# Nanobody mutations against a VRR-NUC domain-containing protein

Target, a VRR-NUC domain-containing protein: MSEYLEQCAVVRWFKLQYPAFKGCLFAIPNGSHLAGTPIQRAKKVQRMKAEGFTPGVSDLFLMLPRGSYAGLWIEMKKKKYSPSDVSEEQRAFIERAKQQGYQAVVCGGFEAAQQVIREYVGAAA

Starting nanobody, numbered sequentially along the chain: QVQLQESGGGLVQAGGSLRLSCAASGSTASINASGWYRQAPGKEREFVAGINALGLTNYADSVKGRFTISRDNAKNTVYLQMNSLKPEDTAVYYCAVSVMYLSRSALVLPDLYDYWGQGTQVTVSS

Predicted structure:
């Protein structure tokens, strides 16, 4: 299953499992196909950066404080992964998020993301 | 790349205590689970204890109540406090980490750990 389909499954499951937290789990749009000439692609990147696009930002954020954490960032990967599938930009974002009082994790597939969300929501508020 | 170095092993009498440390260096910000395994001569490596990114822990039945895993994120160090040691605890102890989130139940699965230390010997004399 692709990372995209895994992420869609997480979002659908969350809405069904936690209707009281509707709107607290949301995606950070970060992928676009950069088509066009080199000049056209450079202009698209410039616009994305001006709009606040930040390389490495995780795919999902759970806006729900639990324990000492202000929220949970989730980077989605395929169920089968290697450590190199986590980019330097993604690791840097995770470090920044942890430094700022968030939890941030990498999940290999839907089931791992489902488990971290259950465990996170169950932590003391 | 993450490098792990265990320390704190040694010789101790039965009933005694030791505290193992696992210091991580390199790309440590991405560590989302840590665990301790042990291997006695001629035996398979076995799970001892694990802690995930949320601070949830798991222990092998043989060490529950005697061993405690903890983490110091500021030092990138994971600890194993071993109390009431028995001769059957004699082994080389390895720390391991994963860059992926591991649920509490997944902490026992060695194939999910990405980096392993070199090990430290613990010997418990009767």
């Amino acid at each position: 299953m692709s990372e995209y389909l895994e992420q869609c499954a997480v979002v659908r499951w969350f809405k069904l499992q936690y209707p009281a937290f509707k709107g607290c789990l949301f995606a950070i749009p970060n992928g676009s196909h950069l088509a066009g000439t080199p000049i056209q692609r450079a202009k698209k990147v410039q616009r994305m950066k001006a709009e606040g696009f930040t390389p490495g930002v995780s795919d999902l954020f759970l806006m729900l404080p639990r324990g000492s954490y202000a929220g949970l960032w989730i980077e989605m990967k395929k169920k089968k992964y290697s450590p190199s599938d986590v980019s330097e930009e993604q690791r840097a974002f995770i470090e920044r998020a942890k430094q700022q009082g968030y939890q941030a994790v990498v999940c290999g597939g839907f089931e791992a993301a489902q488990q971290v969300i259950r465990e996170y929501v169950g932590a003391a508020a | 790349q993450v490098q792990l170095q265990e320390s704190g092993g040694g010789l101790v009498q039965a009933g005694g205590s030791l505290r193992l440390s696992c210091a991580a260096s390199g790309s440590t910000a991405s560590i989302n689970a840590s665990g301790w395994y042990r291997q006695a001569p001629g035996k398979e490596r076995e799970f001892v204890a694990g802690i995930n990114a949320l601070g949830l822990t798991n222990y092998a039945d043989s060490v529950k109540g005697r061993f405690t895993i903890s983490r110091d994120n500021a030092k990138n160090t994971v600890y194993l406090q071993m109390n009431s040691l028995k001769p059957e605890d004699t082994a080389v102890y390895y720390c391991a980490v994963s860059v992926m989130y591991l649920s509490r139940s997944a902490l026992v699965l060695p194939d999910l750990y990405d980096y392993w230390g070199q090990g430290t010997q613990v010997t418990v004399s009767s």

All structures and binding outcomes here were predicted computationally, and none was measured.

## Trial 1: I to W at position 31, A to N at position 53, D to I at position 114

This variant was predicted to be strongly affinity-lowering. In the parent sequence, the backbones of I31 (CDR1) and A53 (CDR2) hydrogen-bonded to target K98 and Q103, while D114 (CDR3) rested against target P83. The larger side chains may have crowded those bonds, but no reliable pose emerged to check. The parent was kept.

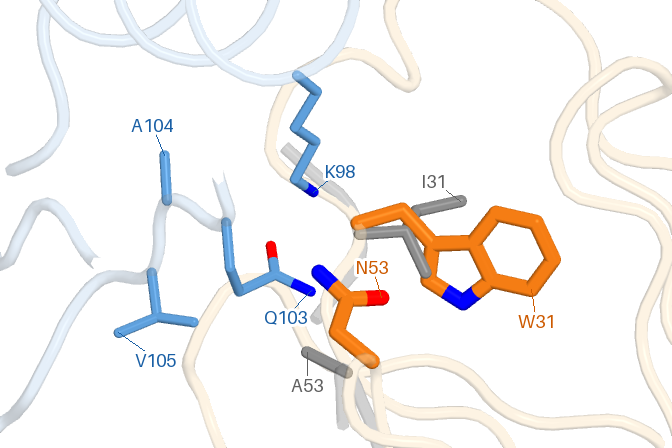
Binder I to W at 31 and A to N at 53, overlaid on the parent pose near target K98 and Q103 (old side chains gray, new orange, target blue). Each close-up shows one of several predicted models, with close polar atoms joined by dashes; some don't hold up in repeat predictions, and the text doesn't count them.

## Trial 2: A to S at position 53, L to Y at position 54, Y to K at position 115

In simulations, this variant bound far less favorably than the parent sequence, and its placement was uncertain. Binder L54 had packed against target E119 and Y120, and binder Y115 against target P83. Lysine would lose the ring-on-proline packing, though the changes at 53 and 54 could also have mattered.

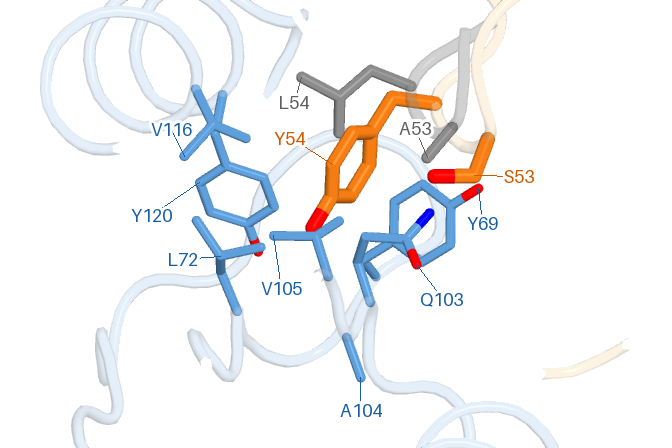
Binder L to Y at 54 and A to S at 53, overlaid on the parent pose near target Q103 and Y120.

## Trial 3: N to G at position 32, L to R at position 56, M to N at position 100

These mutations sharply weakened predicted binding and left no trustworthy pose. Binder N32 had touched target V105, L56 had touched target E119, and M100 had lain against target K77, Y81 and V106. Glycine and asparagine probably covered the target's valines poorly.

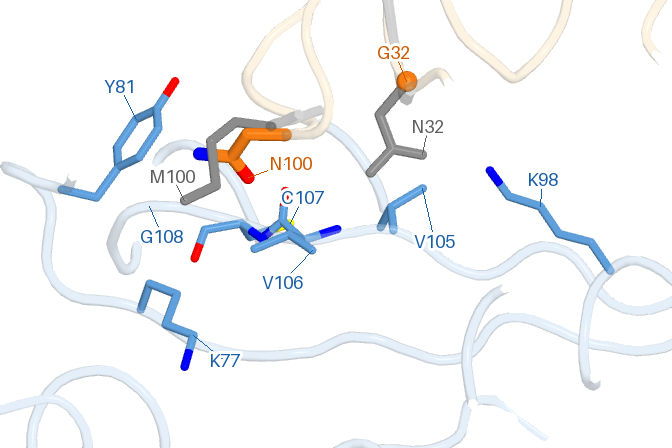
Binder M to N at 100 and N to G at 32, overlaid on the parent pose near target Y81, V105 and V106.

## Trial 4: S to F at position 27, L to A at position 54, Y to N at position 101

Against the target, this variant was predicted to perform much worse than the parent sequence, with no dependable pose. Binder S27 had only grazed target R91. Binder Y101, however, had covered target V105 and V116, paired backbones with V106 and hydrogen-bonded to E119. Shrinking both it and L54 plausibly removed too much packing.

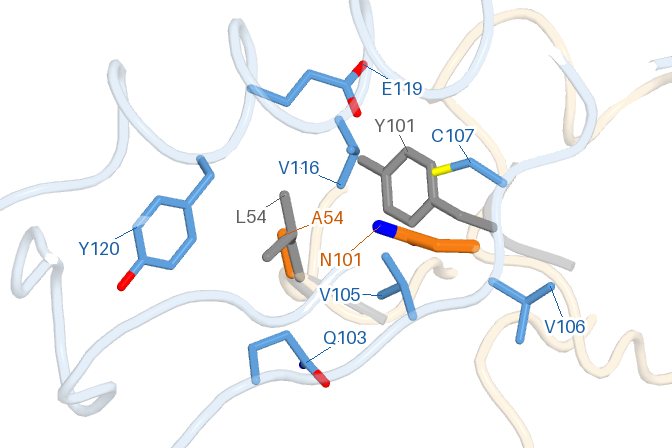
Binder Y to N at 101 and L to A at 54, overlaid on the parent pose near target V116, E119 and Y120.

## Trial 5: S to I at position 30, L to S at position 56

The variant lost much of its predicted affinity and could not be placed reliably. Binder S30 had contacted target R91, and binder L56 had leaned on target E119. Serine may have been too short to cover that glutamate's carbon chain, although neither mutation was tested alone.

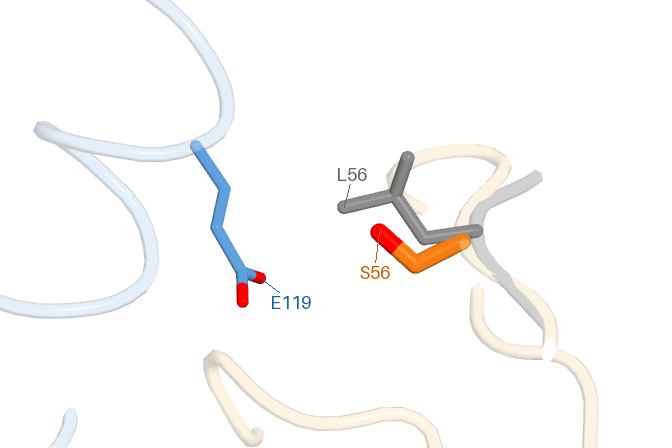
Binder L to S at 56, overlaid on the parent pose beside target E119.

## Trial 6: S to G at position 27, Y to P at position 101, S to N at position 103

This combination was also predicted to be strongly affinity-lowering, and gave no credible pose. Binder S103 had touched target Q115, and S27 had been peripheral. The likeliest problem was proline at 101, which lacks both the aromatic ring and a backbone NH for pairing with the target strand at V106. The starting nanobody remained the parent.

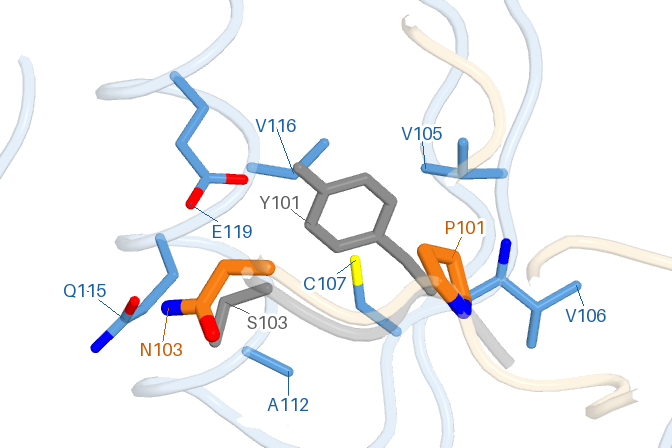
Binder Y to P at 101 and S to N at 103, overlaid on the parent pose near target V106, Q115 and E119.

## Trial 7: S to I at position 30, N to F at position 32, M to V at position 100

In simulations, this variant bound far more favorably than the parent sequence, and all three mutations were carried forward. Where binder S30 had touched only target R91, I30 also reached I94 and E95 on the same helix. Binder F32 kept the contact with target V105 and added I94 and V106. Binder V100 still packed against target Y81 and V106, but gave up K77.

Elsewhere, binder D114 moved from target P83 to Y81, packing and hydrogen-bonding there, while binder A29 lost its contacts with target E95 and K98. Better burial of the target's hydrophobic helix and strand residues probably outweighed those losses, though no single mutation can be credited. The presence of I30 here also made S56 the likelier cause of the drop in trial 5.

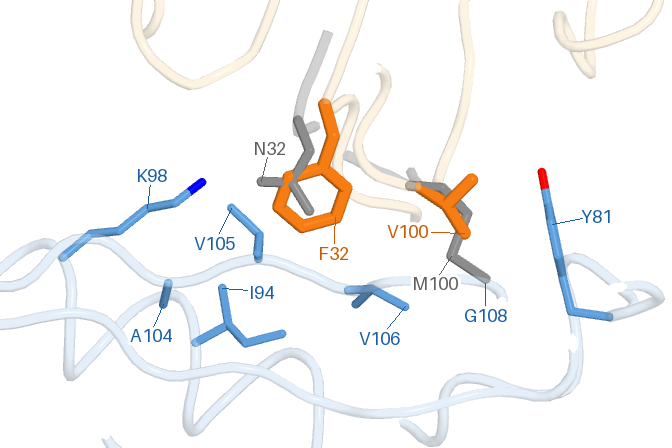
Binder M to V at 100 and N to F at 32, with target Y81, I94, V105 and V106.

## Trial 8: I to V at position 30, S to R at position 103, L to K at position 112

These mutations greatly weakened predicted binding relative to the new parent sequence, leaving the pose unresolved. Valine offered less reach along target R91, I94 and E95, and arginine added bulk beside target Q115. Binder L112 had only brushed target Y81. Their separate effects were unknown.

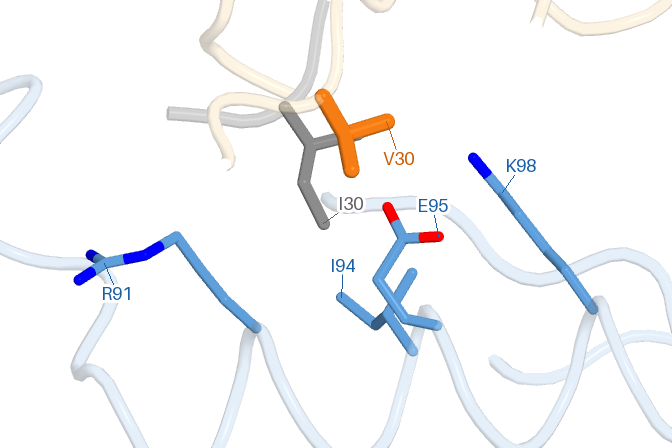
Binder I to V at 30, overlaid on the parent pose near target R91, I94 and E95.

## Trial 9: S to K at position 103, D to S at position 114

This variant was predicted to perform far worse against the target than the parent sequence, and had no reliable pose. Lysine may have fitted poorly where binder S103 met target Q115, while serine may have been too short to keep binder D114's hydrogen bond to target Y81.

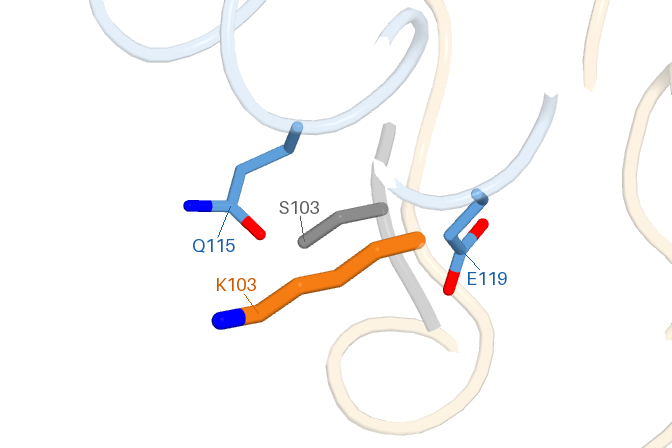
Binder S to K at 103, with target Q115 and E119.

## Trial 10: L to R at position 56, V to D at position 100, R to P at position 104

The variant lost a great deal of predicted affinity, and its pose was uncertain. Aspartate put a charge where binder V100 had met target Y81 and V106, probably a costly burial. Proline could not donate a backbone hydrogen bond to target E119, the residue that binder R104's backbone had engaged. Any attraction between binder R56 and that glutamate was apparently not enough to compensate.

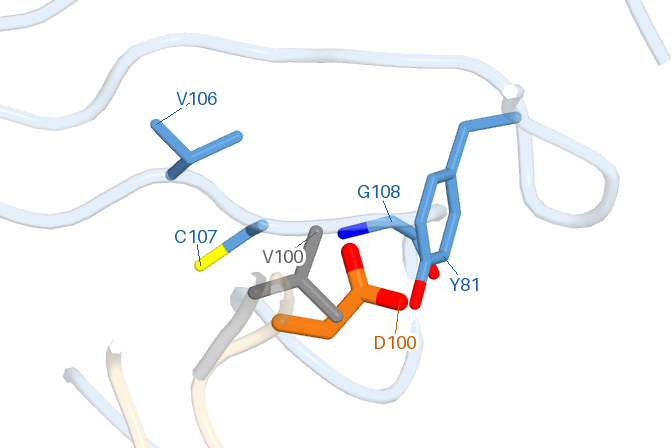
Binder V to D at 100, overlaid on the parent pose near target Y81 and V106.

## Trial 11: S to R at position 105, V to A at position 108

This pair was predicted to be affinity-enhancing, and the variant became the parent sequence. Neither CDR3 position touched the target consistently, before or after, so the contacts did not explain the gain. An effect on loop shape or overall charge was possible.

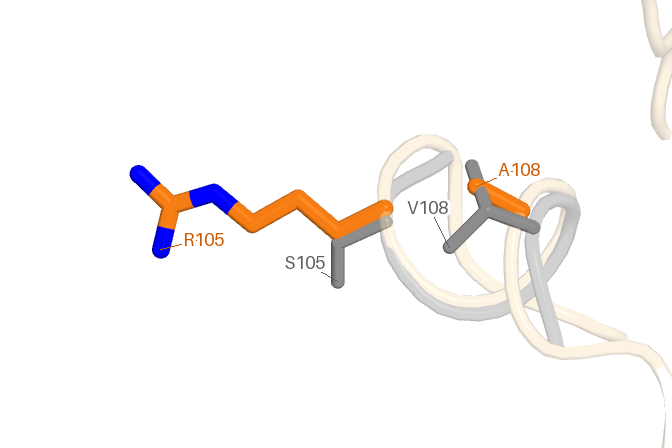
Binder S to R at 105 and V to A at 108, with no target residue close enough to draw.

## Trial 12: F to I at position 32, V to A at position 100

In simulations, this variant bound much less favorably than the parent sequence and had no convincing pose. Binder F32 had spanned target I94, V105 and V106, with binder V100 covering Y81 and V106. Both replacements were nonpolar but smaller, suggesting that hydrophobic character was insufficient without the right size and shape.

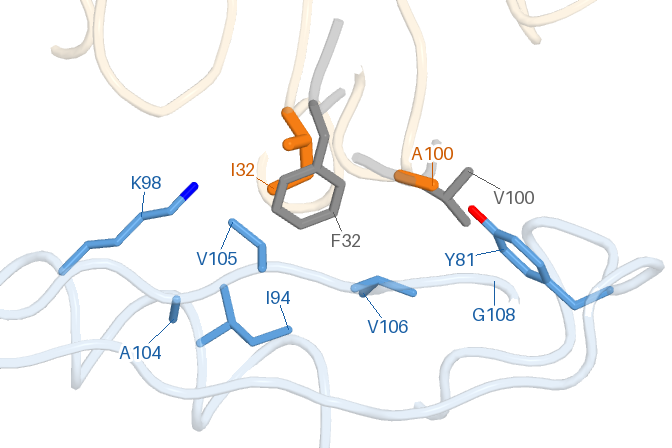
Binder F to I at 32 and V to A at 100, with target Y81, I94, V105 and V106.

## Trial 13: F to L at position 32, A to S at position 53

These mutations markedly weakened predicted binding. Binder L32 kept target V105 and V106 but lost I94, while binder S53 preserved the backbone bond to target Q103. Binder I30 also lost target I94 and E95, and binder T28 lost a hydrogen bond to target R91. Contacts returned between binder A29 and target E95, and between binder D114 and target P83. The pattern suggested that phenylalanine had helped seat CDR1 on the helix, although S53 may have contributed to the drop.

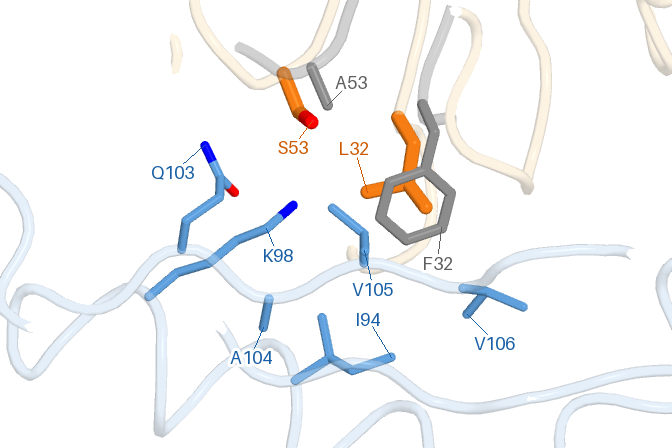
Binder F to L at 32 and A to S at 53, with target I94, Q103, V105 and V106.

## Trial 14: F to Y at position 32, S to Y at position 103

Against the target, this variant was predicted to do far worse than the parent sequence. Binder Y32 held target V105 and V106 but, like leucine, missed I94, perhaps because its hydroxyl suited that nonpolar spot poorly. Binder Y103 kept target Q115 and gained packing and a hydrogen bond with target E111, so new contacts did not guarantee a better prediction.

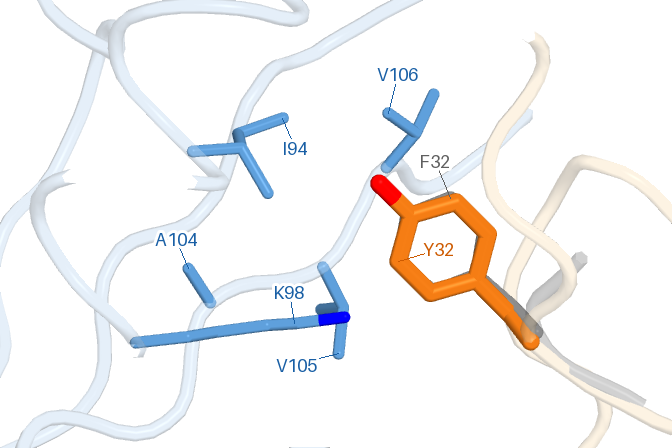
Binder F to Y at 32, with target I94, V105 and V106.

## Trial 15: F to S at position 32, V to N at position 100, P to E at position 110

The variant suffered a large loss of predicted affinity and could not be positioned confidently. Two polar side chains replaced the binder's hydrophobic cover over target Y81, I94, V105 and V106, which probably explained much of it. Binder P110 had made no lasting contact, but could have shaped CDR3.

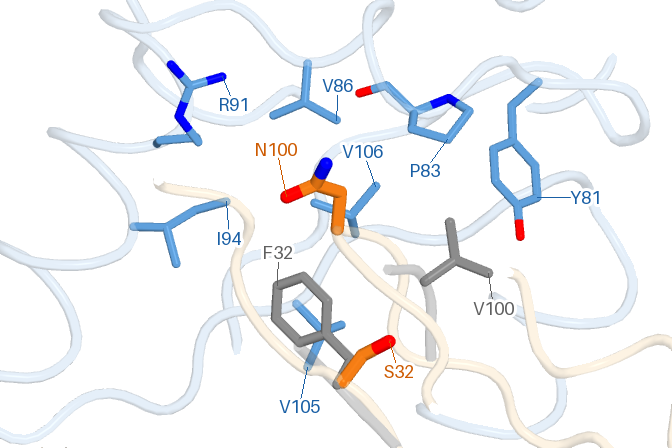
Binder V to N at 100 and F to S at 32, overlaid on the parent pose near target Y81, I94 and V106.

## Trial 16: L to I at position 56, S to Y at position 98, Y to F at position 101

This set was predicted to be strongly affinity-lowering, with no reliable pose. Phenylalanine kept the ring of binder Y101 but removed the hydroxyl, its likely link to target E119. Isoleucine reshaped another contact with that glutamate, and tyrosine added bulk where binder S98 had skimmed target Y81. Any of these could have mattered.

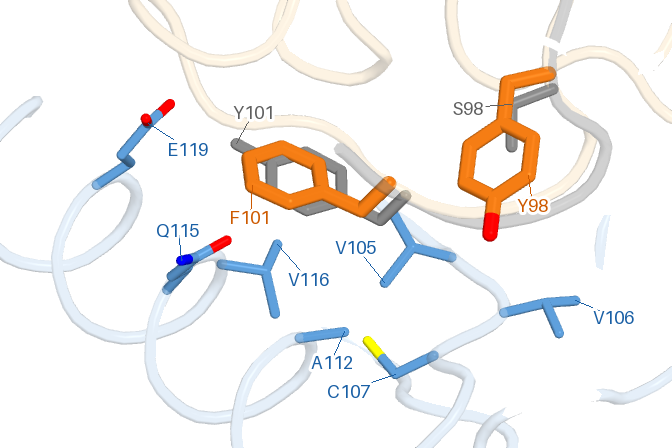
Binder Y to F at 101 and S to Y at 98, with target V105, V116 and E119.

## Trial 17: T to D at position 28, D to F at position 114

In simulations, this variant bound far less favorably than the parent sequence. Binder D28 touched target R91 but, despite its opposite charge, lacked the hydrogen bond T28 had made. Binder F114 packed against target Y81 and P83 but lost the hydrogen bond to Y81. The extra packing apparently could not replace the two polar links.

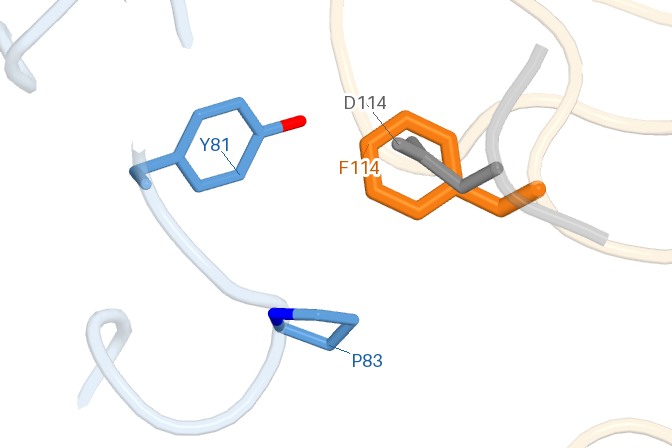
Binder D to F at 114, with target Y81 and P83.

## The final design and what the target wants

The best design came from trial 11 and was predicted to bind far better than the start, with a confidently modelled interface. It carried I30, F32, V100, R105 and A108.

Final sequence: QVQLQESGGGLVQAGGSLRLSCAASGSTAIIFASGWYRQAPGKEREFVAGINALGLTNYADSVKGRFTISRDNAKNTVYLQMNSLKPEDTAVYYCAVSVVYLSRRALALPDLYDYWGQGTQVTVSS

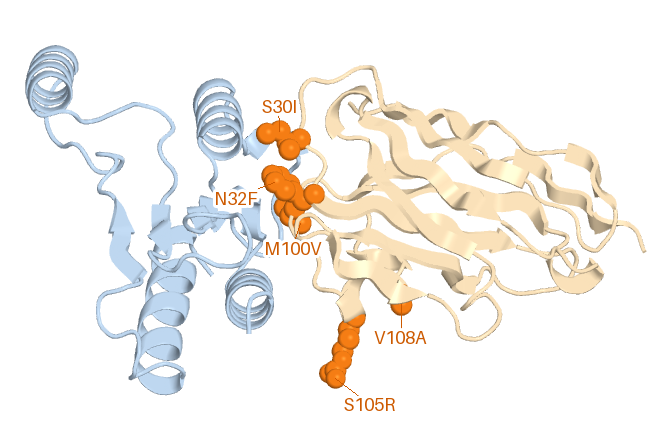
The final complex, with the target pale blue, the binder pale orange and the mutated side chains as orange spheres.

The predictions favor well-fitted hydrophobic cover over target Y81, I94, V105 and V106: isoleucine at binder position 30, phenylalanine at 32 and valine at 100. They also favor tyrosine at 101, which lies along the target strand and bonds to E119. That glutamate is further held by hydrogen bonds from binder N52 and the R104 backbone, and by packing from binder L54 and L56.

Around this core, the models favor small binder residues at 53 and 103, beside target Q103 and Q115, and hydrogen-bonding T28 and D114, facing target R91 and Y81. Binder V99 and Y115 cover target P83. Binder R105 and A108 are favored together, for reasons the contacts leave open.

The predictions argue against polar or smaller replacements at binder positions 32 and 100, proline at 101 or 104, and swapping the peripheral hydrogen bonds for packing. Every trial changed several residues, so these preferences for individual positions remain inferences.